# Substitutions in a minibinder designed against an LptA/OstA family protein

The target was an LptA/OstA family protein from Gammaproteobacteria.

Target sequence: VVLRQGSMQVESDEASLYQAESRAELNGDVRIRDNGALIVGDHADVQLDTGEAKVDNAEYVMHKSRIRGNALYAKRAENAIIRLKDGTYTTCEPNSNAWQLKGSNITLNPATGFGTATNV

Starting binder: AKLKITKRKARYIRYRIKRAGIDPNRYLRRLLRRLRYIKRRAKTKIIRRRLIYLISITYIILPA

Structure prediction before any mutation:
């Protein structure tokens, strides 16, 4: 099942659409793609009006900056800023585990390719 | 309105369109273009939300 909002494309095994709230609930192998970013999880909630999204048990890749990691959840804002809760951050190759940073709050900007972290 | 859709249900809807003698890909892509055009001109939040809902359904049925 494939769903689009603006430049964002979301895939999952199933989707529930709620017209009154203009939102979608996505379950099973959830993948969100936008601006060279990929976020994968098992459940997502998307506000179709704005493109805001929350992905549970998230793994992410920022292709241009080569940033990758995971998080308890990832939130994508209307301006495409990605905020991670209790997540990791690394610039290592996908098949490398040389190092990583952990933080309670990680912010990623797909447009610039930069991220910040707190409580490391 | 509330609608739950799986991959299997989307495939079935496409099959029903095809069985009706309509090319599902061509029809759904044309429908999507028209819905986007109308949404761009929509003046109220209620109308925009209804169009977003219909656009989302159309995307779900259309193969990737």
């Amino acid at each position: 099942v494939v769903l689009r909002q603006g430049s964002m494309q979301v895939e999952s095994d199933e989707a529930s659409l709620y017209q009154a709230e203009s939102r979608a609930e996505l379950n099973g192998d959830v993948r969100i793609r936008d601006n060279g970013a990929l976020i994968v999880g098992d459940h997502a909630d998307v506000q179709l009006d704005t493109g805001e999204a929350k992905v549970d048990n998230a793994e992410y890749v920022m292709h241009k900056s080569r940033i990758r990691g995971n998080a308890l959840y990832a939130k994508r804002a209307e301006n495409a800023i990605i905020r991670l809760k209790d997540g990791t951050y690394t610039t290592c190759e996908p098949n490398s585990n040389a190092w990583q940073l952990k933080g309670s709050n990680i912010t990623l900007n797909p447009a610039t390719g930069f991220g910040t972290a707190t409580n490391v | 309105a509330k609608l739950k859709i799986t991959k299997r249900k989307a495939r079935y809807i496409r099959y029903r369109i095809k069985r009706a003698g309509i090319d599902p890909n061509r029809y759904l892509r044309r429908l999507l273009r028209r819905l986007r055009y109308i949404k761009r001109r929509a003046k109220t939040k209620i109308i925009r939300r209804r169009l977003i809902y219909l656009i989302s359904i159309t995307y779900i049925i259309l193969p990737a």

All structures and binding effects described here were computed and would need experimental confirmation.

## Binder helix 3 and strand 1

Round 1. Once Y53W was made in helix 3 of the starting binder, the predicted interaction with the target was undermined. Neither sequence could be placed reliably on the target, so no contact explained the cost of the larger ring.

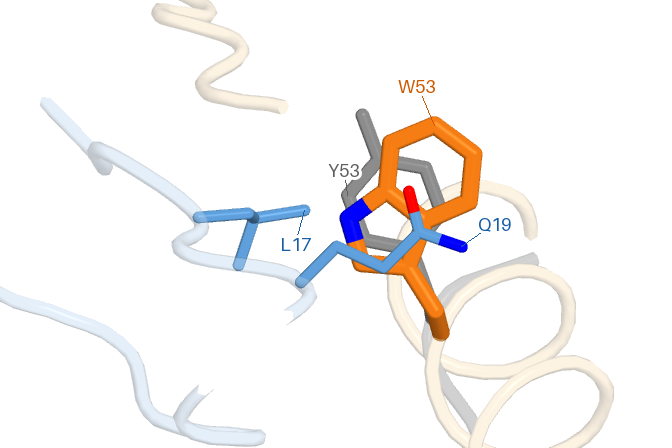
Binder Y53W with target L17 and Q19, showing the old side chain in gray, the new one in orange and target residues in blue. Only one of the repeated predictions is pictured each time, with dashes for its possible hydrogen bonds; the description keeps to bonds found in a majority of the models.

Round 2. Following K4R and I5V in strand 1, the target was predicted to be bound worse than by the running best, still the starting binder. Both substitutions were conservative, keeping a positive charge and a β-branched side chain, and the binding mode remained unresolved.

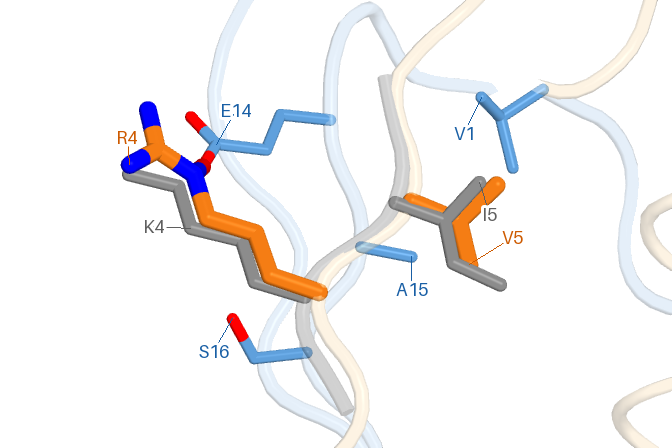
Binder K4R and I5V with target V1, E14, A15 and S16.

Round 3. For K4M with Y53H, the computed call was worse. The pair removed a charge from strand 1 and put a smaller, more polar ring in helix 3, but gave no dependable model from which to read a cause.

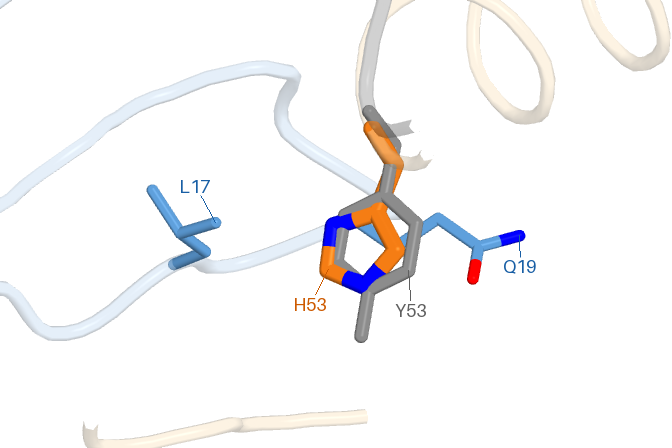
Binder Y53H with target L17 and Q19.

Round 4. I52K, within helix 3, was predicted to disfavor binding. Lysine brought a charge to a hydrophobic position, although the placement of both versions was too uncertain to show what it faced.

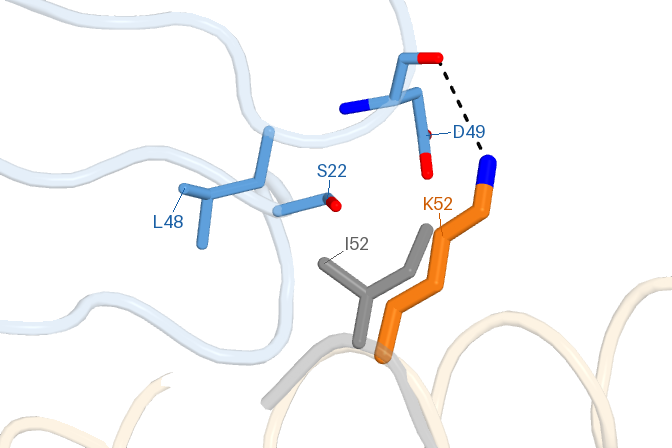
Binder I52K with target S22, L48 and D49.

Round 5. The predicted binding call for Y53N with Y59E was a loss. Two aromatic side chains of helix 3 became polar ones, again without a settled binding mode. The starting binder remained the running best.

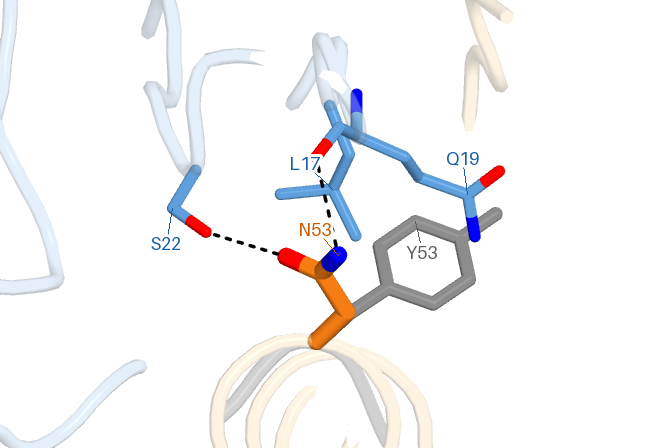
Binder Y53N with target L17, Q19 and S22.

## The binder's N-terminal region and position 49

Round 6. The complex bearing K2Y and R49Q was predicted to be tighter than with the running best, and both substitutions were kept. A well-defined binding mode appeared. Binder Y2, in strand 1, hydrogen-bonded to target S16 and packed against target S16 and Y18, while binder Q49, in helix 3, hydrogen-bonded to the backbone of target A20. Tyrosine's flat ring and polar hydroxyl plausibly suited this mixed surface, but neither substitution was tested alone.

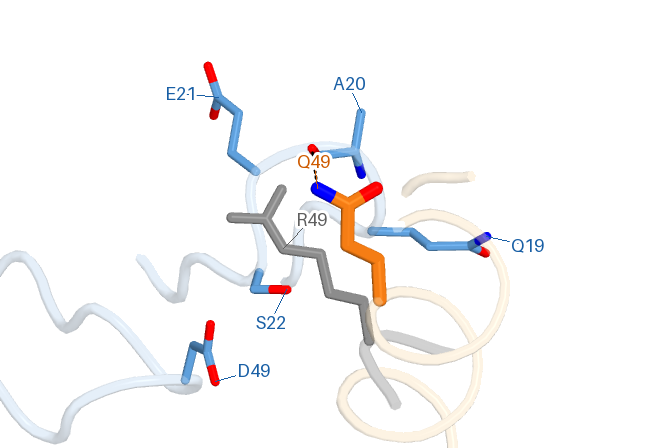
Binder R49Q with target Q19, A20, E21, S22 and D49.

Round 7. Once A1Q and Q49R were made, the predicted interaction was weakened, and the pair was discarded. Binder A1 had rested against target Q19 and shared a backbone hydrogen bond with it, and binder Q49 had bonded to target A20. The variant could no longer be placed reliably, and the cause could not be assigned to either position.

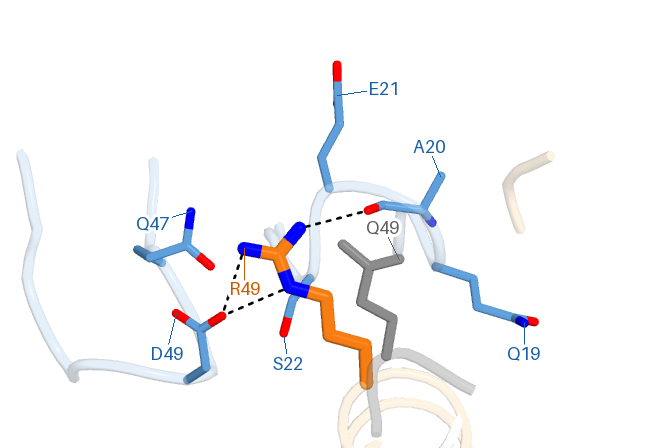
Binder Q49R with target Q19, A20, E21, S22, Q47 and D49.

Round 8. Following L3I in strand 1 and K39L in helix 2, the target was predicted to be bound better, and the variant became the running best. Binder I3 kept leucine's backbone hydrogen bond to target L17 and added packing against it. Isoleucine's β-branching favors strands and may have helped, though K39L could have contributed despite making no lasting target contact before or after. Elsewhere, binder Q49 gained packing on target A20, while binder I5 and I52 lost theirs on target A15 and S22, respectively.

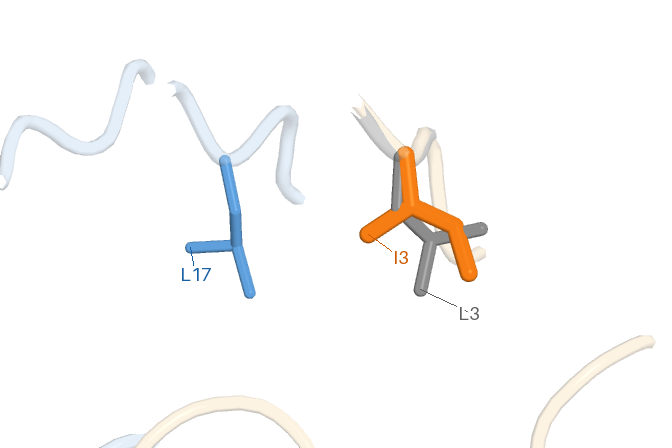
Binder L3I with target L17.

Round 9. For Y2W with Y53H, the computed call was far worse, and neither was retained. Binder Y2 had engaged target S16 and Y18, and binder Y53 had covered target L17 and Q19. The variant had no trustworthy placement. Tryptophan may have been too bulky, or histidine too small and polar for the leucine surface.

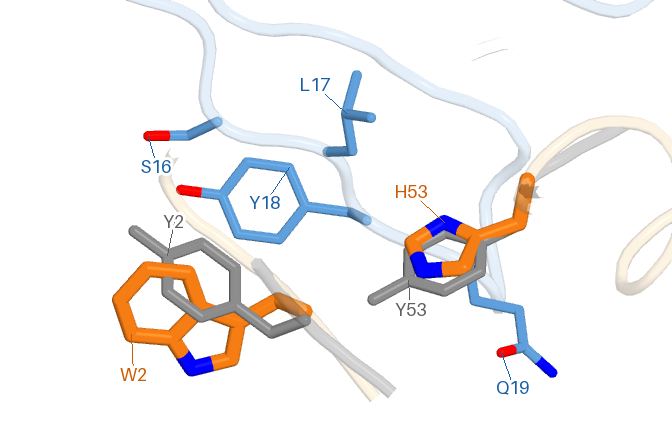
Binder Y53H and Y2W with target S16, L17, Y18 and Q19.

Round 10. I3G and K7I, within the binding region, were predicted to disfavor binding strongly and were dropped. Binder I3 had bonded to and packed against target L17, and binder K7, in helix 1, had formed a salt bridge with target D13. No defined binding mode survived. Glycine offers no side chain and destabilizes strands, while isoleucine cannot pair with a charge, so either could have mattered.

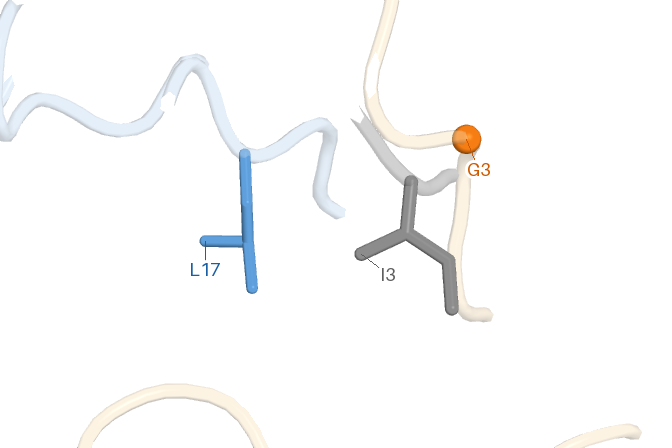
Binder I3G with target L17.

## The helix 3 face and the N-terminal segment

Round 11. The predicted binding call for S56T, in helix 3, was a gain, and it was carried forward. Serine had touched only target L17, whereas threonine packed against target L3, L17 and L48. Its extra methyl group probably filled space among these leucines. Binder Y59 also gained packing on target V2 and L3. The improvement came although binder K7 lost its salt bridge, binder I60 left target L17, and binder R36 approached the like-charged target R4.

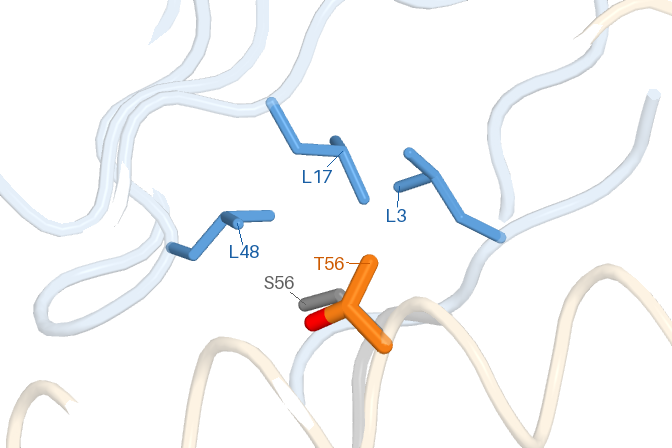
Binder S56T with target L3, L17 and L48.

Round 12. The complex bearing A1L and I5R was predicted to be far looser, and the running best stood. Binder A1 and I5 had made backbone hydrogen bonds to target Q19 and A15, respectively, but the variant's position was indeterminate. Since side-chain changes leave those backbone groups available, added bulk or charge may have disturbed the strand pairing indirectly.

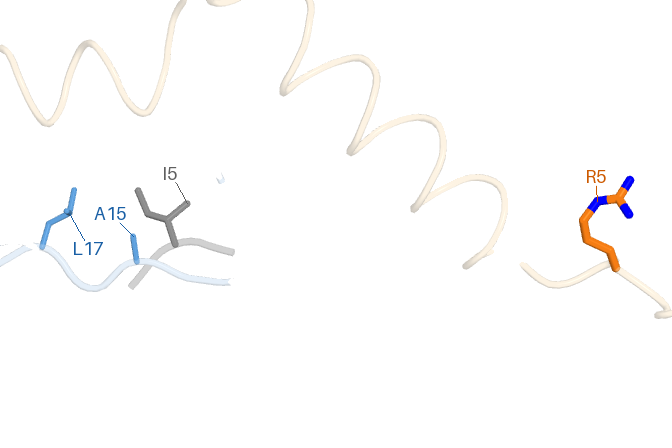
Binder I5R with target A15 and L17, the variant overlaid on the earlier design's pose.

Round 13. Once K7Y was made in helix 1, the predicted interaction was severely undermined, and lysine was retained. Binder K7 had only grazed target V1 and D13, yet the tyrosine variant lacked a reliable binding mode. Such marginal contacts did not explain so large a loss.

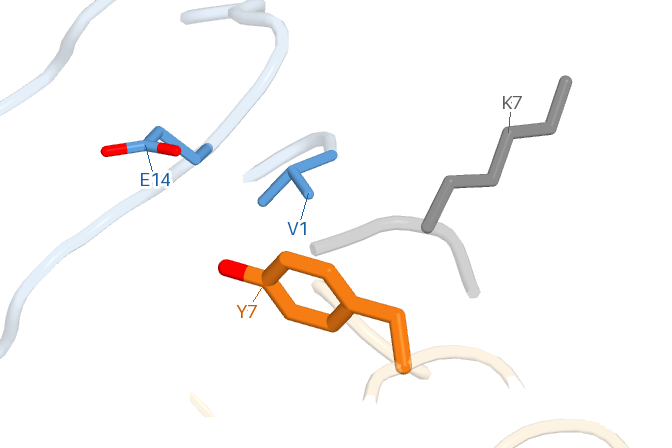
Binder K7Y with target V1 and E14, the variant overlaid on the earlier design's pose.

## Along helix 3 to the C-terminus

Round 14. Following Q49R and P63T, the target was predicted to be bound better, and both were adopted. Binder R49 kept glutamine's hydrogen bond to the target A20 backbone, exchanged packing on that residue for target E21, S22 and D49, and formed a salt bridge with target D49. Binder T63 brushed target V2, where proline had made no persistent contact. Binder I57 gained packing on target L17, and binder R36 no longer lay close to target R4. Binder R50 lost a hydrogen bond to target Q19, and binder I52 its packing on target D49.

Arginine appeared suited to this acidic patch, but P63T may have shared the credit. The contrast with round 7 suggested that A1Q, or the earlier sequence background, had caused the loss there.

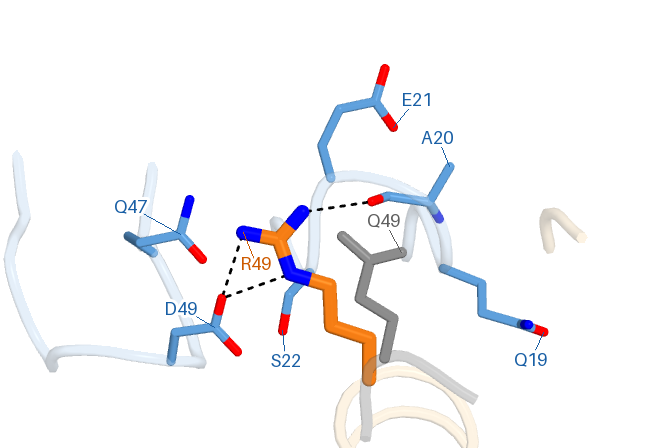
Binder Q49R with target Q19, A20, E21, S22, Q47 and D49.

Round 15. For I46A with I52V, the computed call was no appreciable difference, so the running best was unchanged. Binder position 46 had no sustained target contact in either form, and binder V52 packed against target L48 as isoleucine had. A slightly smaller hydrophobic side chain seemed sufficient there.

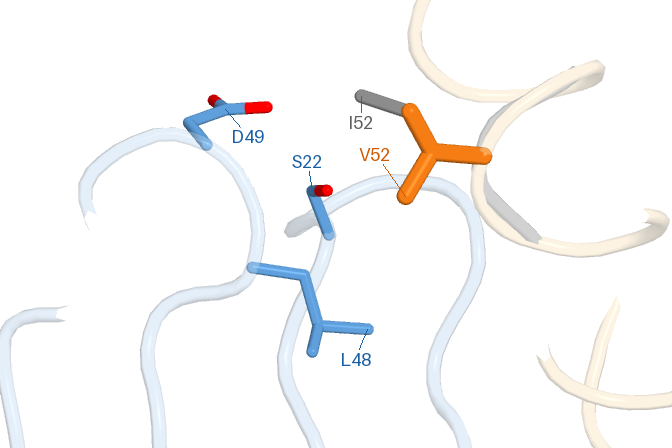
Binder I52V with target S22, L48 and D49.

Round 16. R50Y and Y59K, within the binding region, were predicted to disfavor binding and were not kept. Binder position 50 packed against target Q19 in both forms. Binder Y59 had spanned target V2, L3 and R4, whereas lysine packed only on target L3 and hydrogen-bonded to the target R4 backbone. Binder T63 gained a hydrogen bond to the target V2 backbone. Lost aromatic packing and a positive charge near target R4 may have outweighed the new bonds, though R50Y could also have contributed.

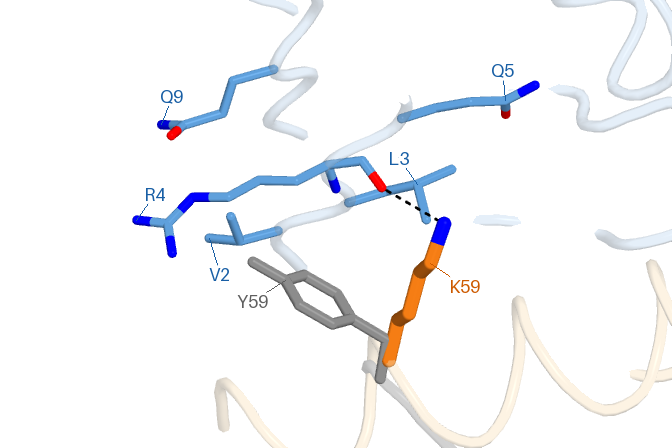
Binder Y59K with target V2, L3, R4, Q5 and Q9.

## The complete interface

The best design overall came from round 14 and carried K2Y, L3I, K39L, S56T and P63T, with R49 restored. It was predicted to bind far better than the starting binder, through a confidently modelled interface.

Final binder: AYIKITKRKARYIRYRIKRAGIDPNRYLRRLLRRLRYILRRAKTKIIRRRLIYLITITYIILTA

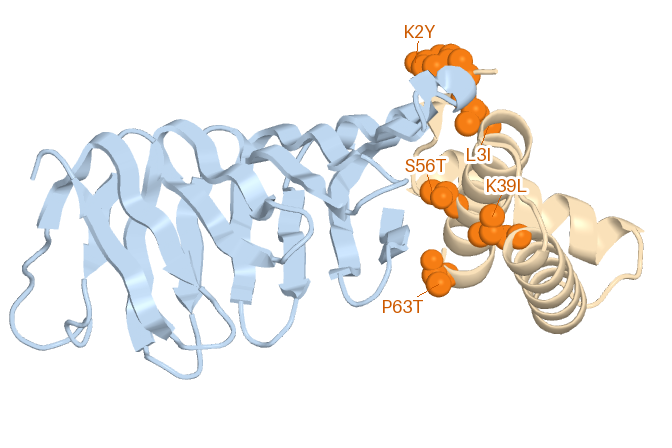
The whole final complex, with the target in pale blue, the binder in pale orange and side chains that differ from the start as orange spheres.

The predictions favored a binder strand paired with the target, through backbone hydrogen bonds from binder A1, I3 and I5 to target Q19, L17 and A15, respectively. The preferred strand had a small residue at position 1, tyrosine at 2 against target S16 and Y18, and β-branched hydrophobic residues at 3 and 5. Binder K4 and T6 packed against target E14.

On helix 3, the predictions favored threonine over serine at 56, against target L3, L17 and L48. Around it, binder Y53 and I57 covered target L17, isoleucine or valine at 52 met target L48, and binder Y59 and I60 lay over target residues 1 to 4. At the polar margin, binder R49 paired with target D49 and binder R50 rested on target Q19.

The single substitutions to avoid were Y53W, I52K and especially K7Y. Larger residues at binder position 1, tryptophan at 2, glycine at 3, arginine at 5, small polar residues at 53 and charges at 59 also appeared in designs predicted to bind worse, though always alongside a second substitution.